# Nanobody mutations against transthyretin-like protein 46

The starting design was a nanobody (VHH) that sat across several strands and adjoining loops of transthyretin-like protein 46 from Chromadorea. Nothing here was measured experimentally: all structures and binding effects were computed predictions.

Target sequence: MKLLLCALLLAGATFAFRTQSTGVKGKLVCGNKPAVGVQLKLFDEDNGPDPDDVLDQKETDNEGNFLLSGSSMELTPIDPELRIIHDCLDHGNPCQREWVIRIPSKYITNGPEVKEVMDLGVLNLEIELDNESRSCAQ

Starting design: EVKLVESGGGLVQPGGSLRLSCAASGFTFRGYEMGWYRQTPGKQRDLVADILNGGITVYGDSVKGRFTISRDNTKNTVYLQMNSLKPEDTAVYYCAARSRKSGGEIYWGQGTQVTVSS

The predicted pose of the binder on its target:
Amino acid sequence: MKLLLCALLLAGATFAFRTQSTGVKGKLVCGNKPAVGVQLKLFDEDNGPDPDDVLDQKETDNEGNFLLSGSSMELTPIDPELRIIHDCLDHGNPCQREWVIRIPSKYITNGPEVKEVMDLGVLNLEIELDNESRSCAQ
Amino acid sequence: EVKLVESGGGLVQPGGSLRLSCAASGFTFRGYEMGWYRQTPGKQRDLVADILNGGITVYGDSVKGRFTISRDNTKNTVYLQMNSLKPEDTAVYYCAARSRKSGGEIYWGQGTQVTVSS
């Protein structure tokens, strides 16, 4: 009885070991102007970008700043990405430009509390990335 | 049930300091991102500072270096230390709490007035 109870307590503790967390911060500009209200999603890419894979979602503030963080309880390592959907230098295109930035494993914390976030610094969205894509989602 | 109560606002001269406090109840404090926002009449609320449970912070550009956000998870309280106050810091300051899960609701306090004037 007591040995079985101790084993159950240890099993409960092992569930906590599979919680993983990550975070990312920075500032977005379009040229000399803050990129305000830019849609940002922090994903775990293991299963593609569906609603259950979203770790956090925000828009940039009135100065273009952002801080996203989230956690997931999974048995496998998470593969976090930041997706930035914007229209800087978009010339009225109805499908927005989409950047995908992978978060290095250095910024993945074992546990529910993020210990270190990736700081992207200031990113100018005017940059044209060779592998960027378009998002036509409404 | 969720309750955020700000205190510590008031009138202060330029160059002075204030410390705002926000006492939180009705939710598991450790699970929430806490923040301070401010609003002047006729304008949208602006981010002043955010703080994660682990102590990682972000600040608005105009307050960086002058203001410090902190939290005490044992007292369910978030603080804003405001130094080197300027007239443009005059606003109603709101405490905010946000769950980290997608679509989490933002809860707001009732606000505390800060006025920086000679």

Residues were numbered sequentially along each chain, without an antibody scheme. In CDR3, binder Arg98 formed a salt bridge with target Asp56. In CDR1, binder Glu33 paired with target Lys58 and binder Arg30 with target Glu113. CDR2 lay against target Leu67, Ser69 and the loop from Glu113 to Val117, while the framework reached target Lys27 and the stretch from Asp61 to Asn65. Each mutation was made in, and compared with, the best design up to that point, called the working design.

## R100K

Binder Arg100, in CDR3, rested against target Ser69. For R100K, the model expected binding to rise, and the mutation was kept. Lys100 formed a salt bridge with target Asp56 and hydrogen-bonded to the side chain and backbone of Ser69. The shorter residue probably placed its charge better among these partners, outweighing the nearby positive charge of target Lys58.

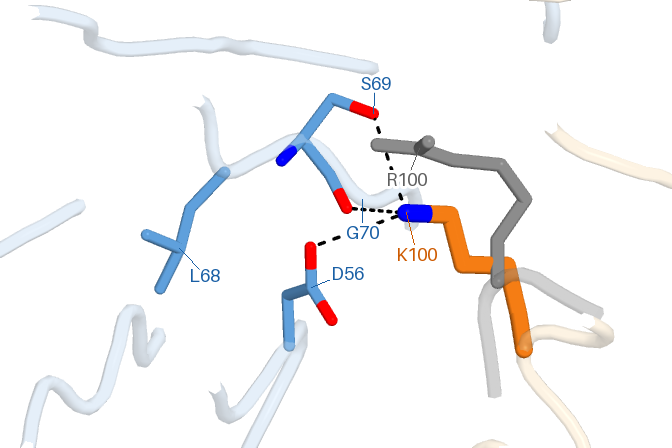
R100K, with the old side chain in gray, the new one in orange, and target Asp56, Leu68, Ser69 and Gly70 in blue. The close-ups each come from a single predicted structure, whose polar contacts are dashed; the discussion ignores those that don't recur across predictions.

## K100L

Leucine replaced binder Lys100, the partner of target Asp56 and Ser69. Introduced into the working design, K100L produced a large loss in predicted binding, so lysine stayed. The binder could no longer be placed reliably. Leucine's side chain offers neither charge nor hydrogen bonds, which this design may have depended on at that position.

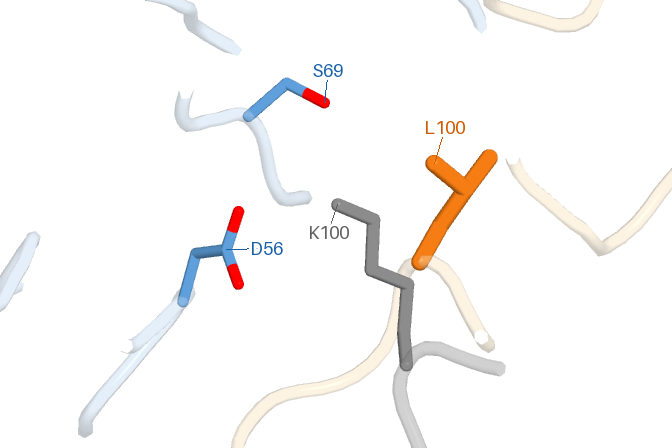
K100L beside target Asp56 and Ser69.

## D50T

Binder Asp50, in CDR2, only grazed target Lys58. When D50T was assessed, the binder was predicted to fall far short of the working design, and no dependable pose emerged. So slight a contact did not explain the loss, though the aspartate's charge may have helped offset the positive groups around target Lys58.

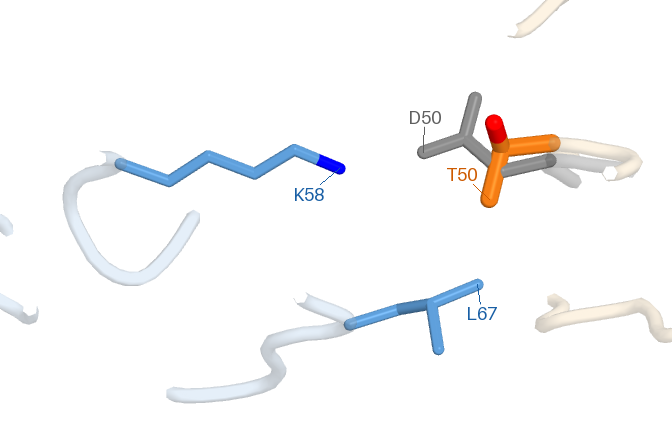
D50T with target Lys58 and Leu67.

## I106R

Binder Ile106, in CDR3, had no lasting contact with the target. For I106R, binding was expected to strengthen, and the mutation joined R100K in the working design. Arg106 lay near the like charge of target Lys58, while binder Lys100 moved away from that residue and lost its salt bridge with target Asp56. These contacts gave no clear reason for the gain.

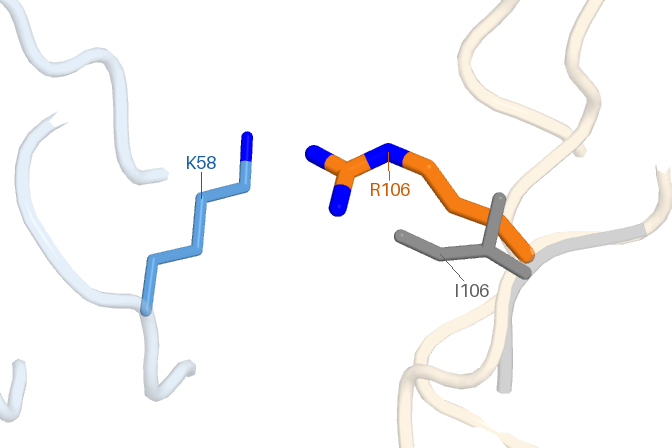
I106R near target Lys58.

## R98G

Binder Arg98, in CDR3, paired with target Asp56, hydrogen-bonded to the backbone of Gln57 and lay along Lys58 despite their like charges. Introducing R98G produced a steep drop in computed binding, and the model found no convincing placement. Glycine removed the side chain behind these contacts and may also have loosened the loop.

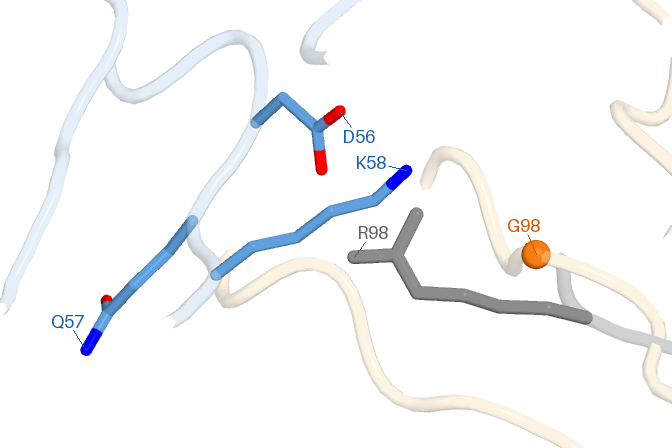
R98G with target Asp56, Gln57 and Lys58.

## R98Q

Neutral glutamine took the place of binder Arg98 against target Asp56, Gln57 and Lys58. This design was predicted to underperform the working design. Gln98 hydrogen-bonded to target Asp56, and binder Lys100 regained its salt bridge there, but position 98 no longer engaged Gln57 or Lys58. Contacts of binder Ile56 with target Leu67 and binder Thr57 with target Lys25 also lapsed. Glutamine apparently did only part of arginine's job.

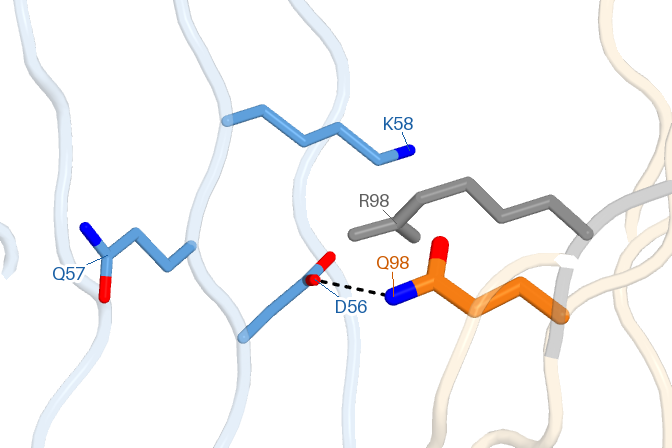
R98Q facing target Asp56, Gln57 and Lys58.

## R98D

This mutation reversed the charge of binder Arg98, the salt-bridge partner of target Asp56. For R98D, the model expected binding to fall sharply. The pose became uncertain, plausibly because a short acidic side chain would repel target Asp56 and could not donate a hydrogen bond to the neighboring backbone.

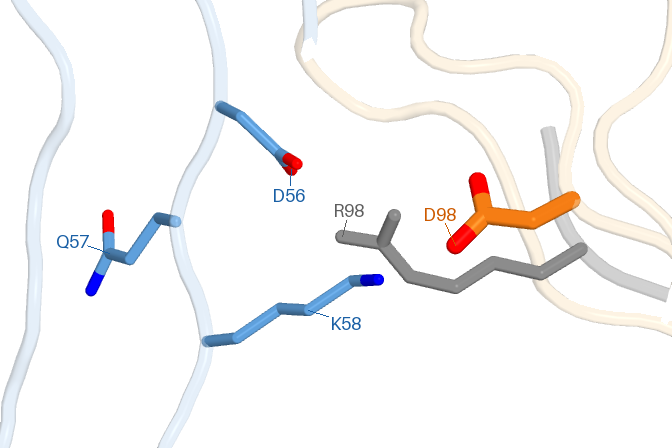
R98D alongside target Asp56, Gln57 and Lys58.

## R98K

Lysine preserved the positive charge with which binder Arg98 met target Asp56, next to Gln57 and Lys58. In the working design, R98K produced a large predicted loss of binding. The pose shifted: Lys98 leaned on target Asp56 and hydrogen-bonded to the backbones of Leu55 and Ser69, while binder Arg30 and Glu33 lost their salt bridges. Charge alone seemed insufficient without arginine's reach and broad hydrogen-bonding tip, and Arg98 was retained.

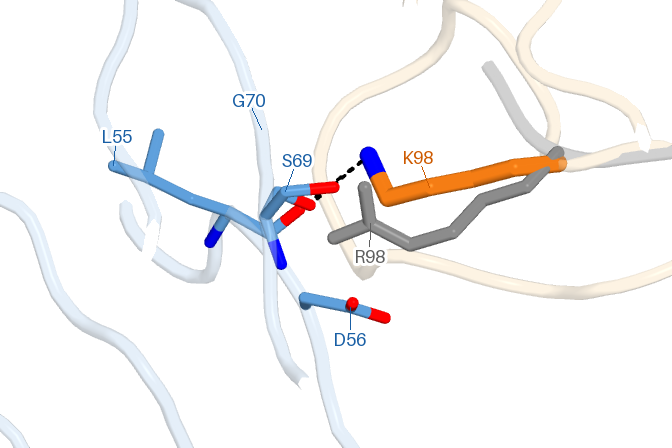
R98K, with the old binder laid onto the new pose, near target Leu55, Asp56, Ser69 and Gly70.

## G31F

Binder Gly31, in CDR1, made no consistent target contact. With G31F, the binder did worse than the working design in the predictions, so glycine stayed. Phe31 found no steady partner either. Target Glu113 lost its salt bridge with binder Arg30 and its hydrogen bond with binder Asn53, and binder Ile56 left target Leu67. The added bulk, or the reduced backbone freedom, may have disturbed the neighboring loops.

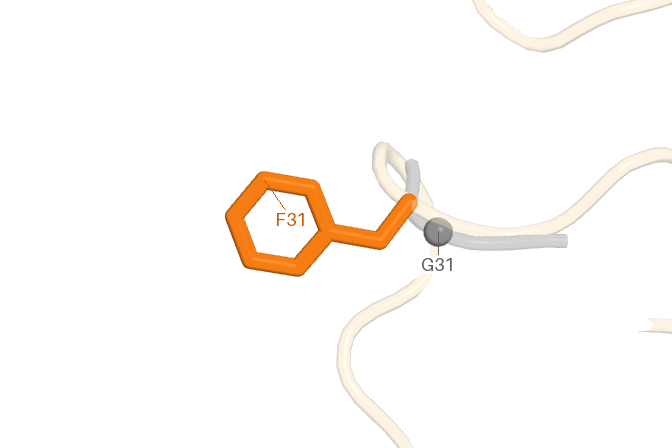
G31F, with no target residue close enough to be drawn.

## N53S

Binder Asn53, in CDR2, sat against target Glu113 and hydrogen-bonded to it. For N53S, the model expected binding to improve, and the mutation was carried forward with R100K and I106R. Ser53 still touched Glu113 but lacked the hydrogen bond. No new contact accounted for the gain, though a smaller residue may have fitted more easily against this target loop.

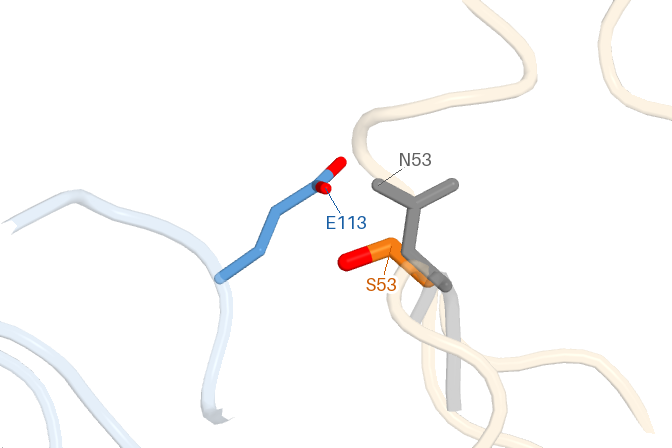
N53S next to target Glu113.

## K100V

By this stage, binder Lys100 only brushed target Val54 and Leu55. Introduced into the working design, K100V produced essentially no change in predicted binding, and lysine was kept. Val100 rested against target Asp56. Lysine had already lost its salt bridge, which might explain why replacing it cost less than in K100L, although both the substitute and the background differed.

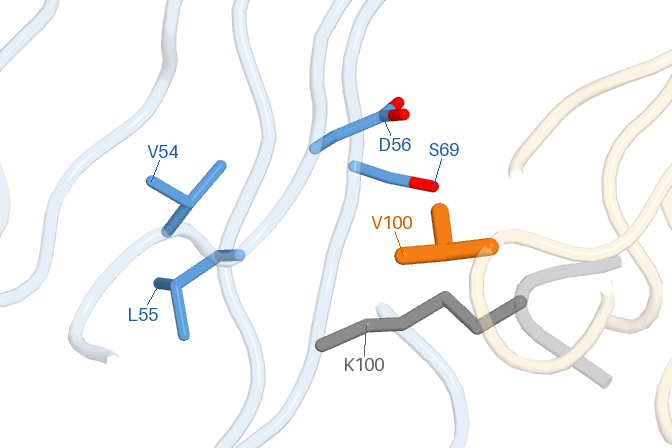
K100V among target Val54, Leu55, Asp56 and Ser69.

## L52P

Binder Leu52, in CDR2, covered Leu67 and Ser69 on a target strand. When L52P was assessed, computed binding was far below that of the working design, and the complex had no reliable arrangement. Proline probably gave up leucine's nonpolar reach and may have distorted the CDR2 backbone.

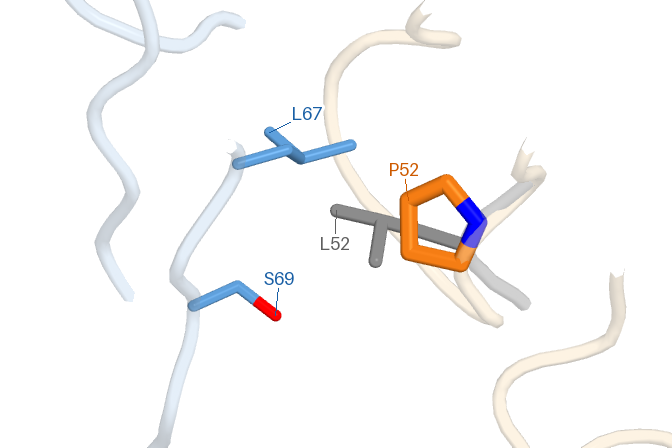
L52P, laid onto the earlier design's pose, with target Leu67 and Ser69.

## L52Y

Tyrosine put an aromatic ring where binder Leu52 met target Leu67 and Ser69. For L52Y, the model expected much weaker binding, and it could not settle on a pose. The ring was probably too large for the space. Together with the proline result, this suggested a close fit around leucine, which stayed.

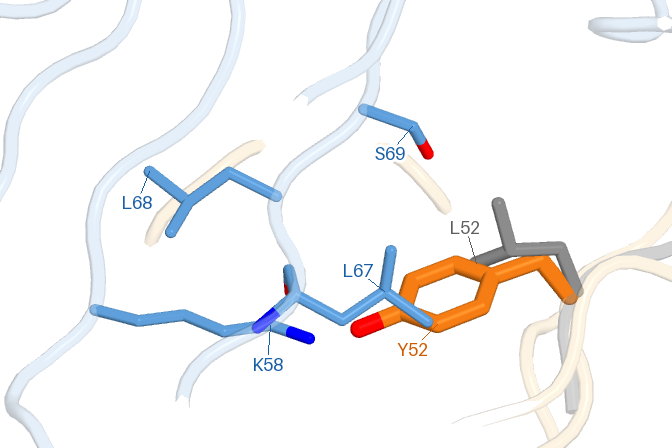
L52Y, laid onto the earlier design's pose, with target Lys58, Leu67, Leu68 and Ser69.

## I56L

Binder Ile56, in CDR2, made nonpolar contacts with target Leu67 and Val117. Introducing I56L produced a large loss in modelled binding and left the binder's position uncertain. The two residues share size and hydrophobicity but branch at different carbons, so the shape of isoleucine, or its preference for an extended backbone, likely mattered.

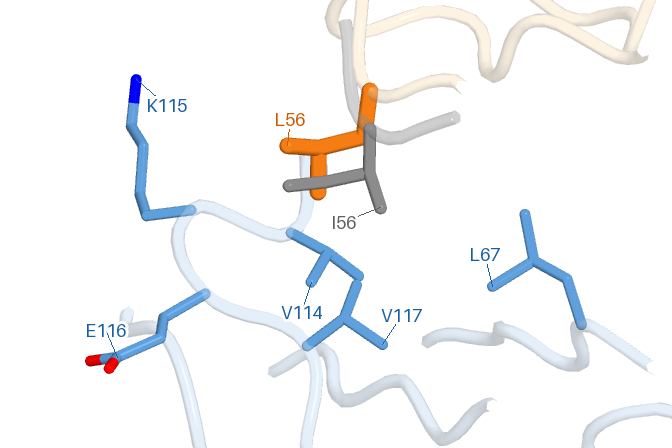
I56L with target Leu67, Val114, Lys115, Glu116 and Val117.

## T57L

Binder Thr57, in CDR2, hydrogen-bonded through its backbone to target Lys25. With T57L, the binder was predicted to trail the working design by a wide margin, and no trustworthy pose was found. Leucine could in principle make the same backbone bond, so the effect may have been indirect, with threonine supporting the local conformation.

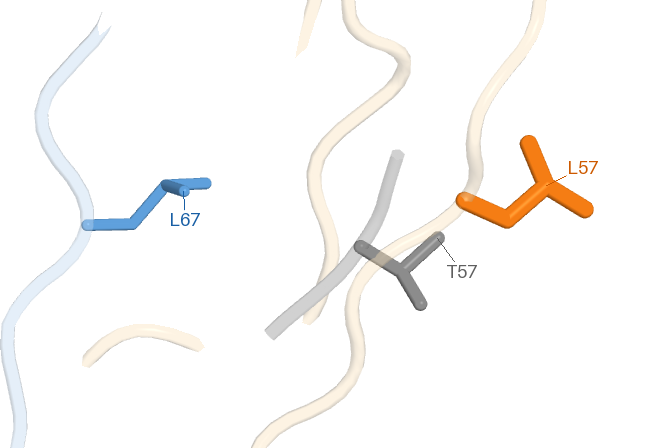
T57L near target Leu67.

## S53R

Arginine replaced binder Ser53, which lay against target Glu113. For S53R, binding was expected to drop steeply, and serine was retained. Arg53 only skimmed target Pro112 and Glu113, forming no salt bridge. Binder Thr57 lost its bond to target Lys25, although binder Lys100 again paired with target Asp56. As with N53S, size seemed to count for more here than the chance of a polar bond.

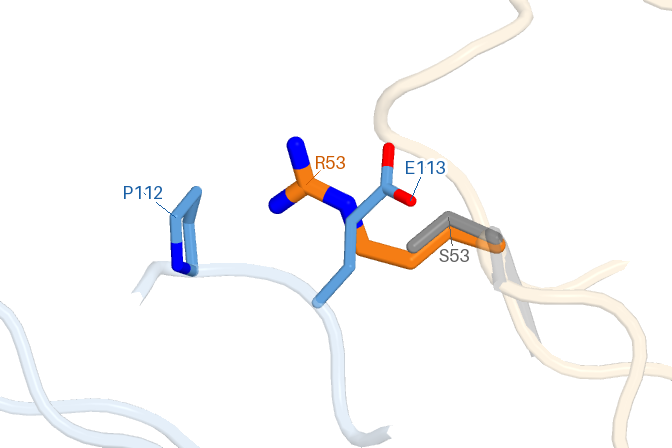
S53R beside target Pro112 and Glu113.

## R98K in the Ser53 background

Lysine again replaced binder Arg98 at target Asp56, Gln57 and Lys58, now with N53S present. In this working design, R98K produced a large loss in predicted binding. The pose shifted as before, with Lys98 bonding to the backbones of target Leu55 and Ser69. Binder Glu33 and Tyr37 gained hydrogen bonds to target Ser69 and Lys58, respectively, but the CDR1 salt bridges broke. Arginine thus appeared to help set the whole binder's orientation.

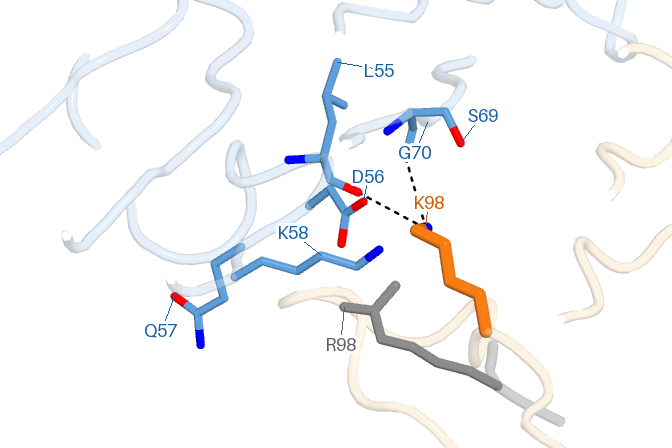
R98K with target Leu55, Asp56, Gln57, Lys58, Ser69 and Gly70.

## R98W

Tryptophan put a large, flat side chain where binder Arg98 engaged target Asp56, Gln57 and Lys58. Once assessed, this design was predicted to underperform the working design heavily. Trp98 hydrogen-bonded to target Asp56 and lay against Lys58, but lacked the salt bridge and the bond to Gln57. Binder Lys100 picked up a salt bridge with Asp56, while binder Thr57 lost target Lys25. The rigid, neutral ring apparently could not reproduce arginine's charge and geometry.

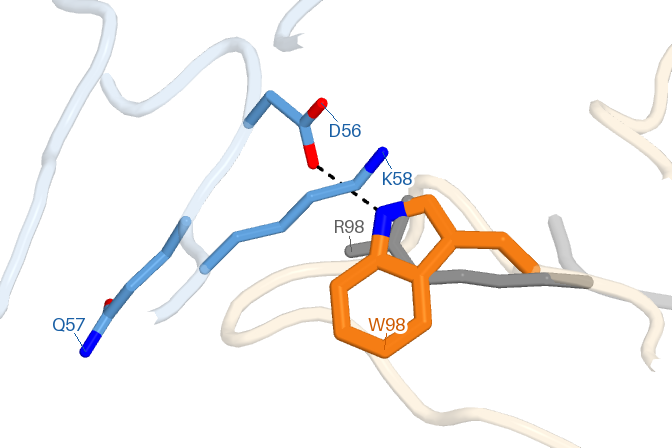
R98W against target Asp56, Gln57 and Lys58.

## N53S, R100K and I106R together

The best design overall carried N53S, R100K and I106R. Its predicted binding was far better than that of the starting design, and its interface was modelled with moderate confidence.

Final design: EVKLVESGGGLVQPGGSLRLSCAASGFTFRGYEMGWYRQTPGKQRDLVADILSGGITVYGDSVKGRFTISRDNTKNTVYLQMNSLKPEDTAVYYCAARSKKSGGERYWGQGTQVTVSS

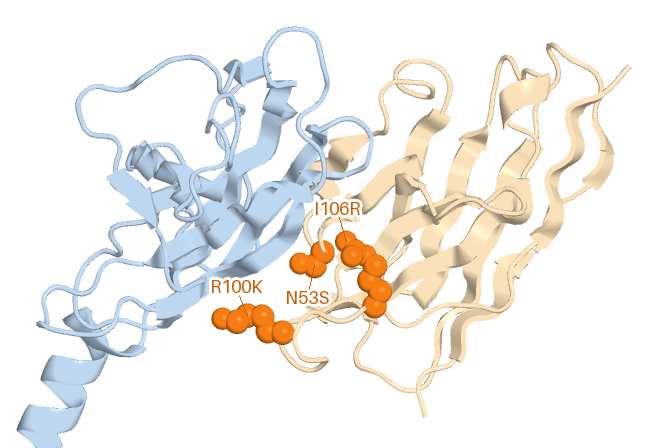
The whole final complex, with the target in pale blue, the binder in pale orange and the side chains that differ from the start as orange spheres.

The predictions favored arginine at binder position 98, where it engaged target Asp56, Gln57 and Lys58 together. Every substitute tried there lowered predicted binding, including lysine. They also favored a closely fitted aliphatic patch over target Leu67, made of binder Leu52, Ile56 and Val58, the last of which was not varied. Around this core, binder Arg30, Glu33 and Asp61 formed salt bridges with target Glu113, Lys58 and Lys27, respectively, though no mutation tested them directly.

Elsewhere on the binder, the model preferred small residues at positions 31 and 53, aspartate at 50, threonine at 57 and arginine over isoleucine at 106. Lysine beat arginine and leucine at position 100, while valine matched it in the later background. The predictions argued against added bulk at positions 31, 52 and 53, against proline at 52, and against assuming that a conservative swap or a lightly contacting position was safe.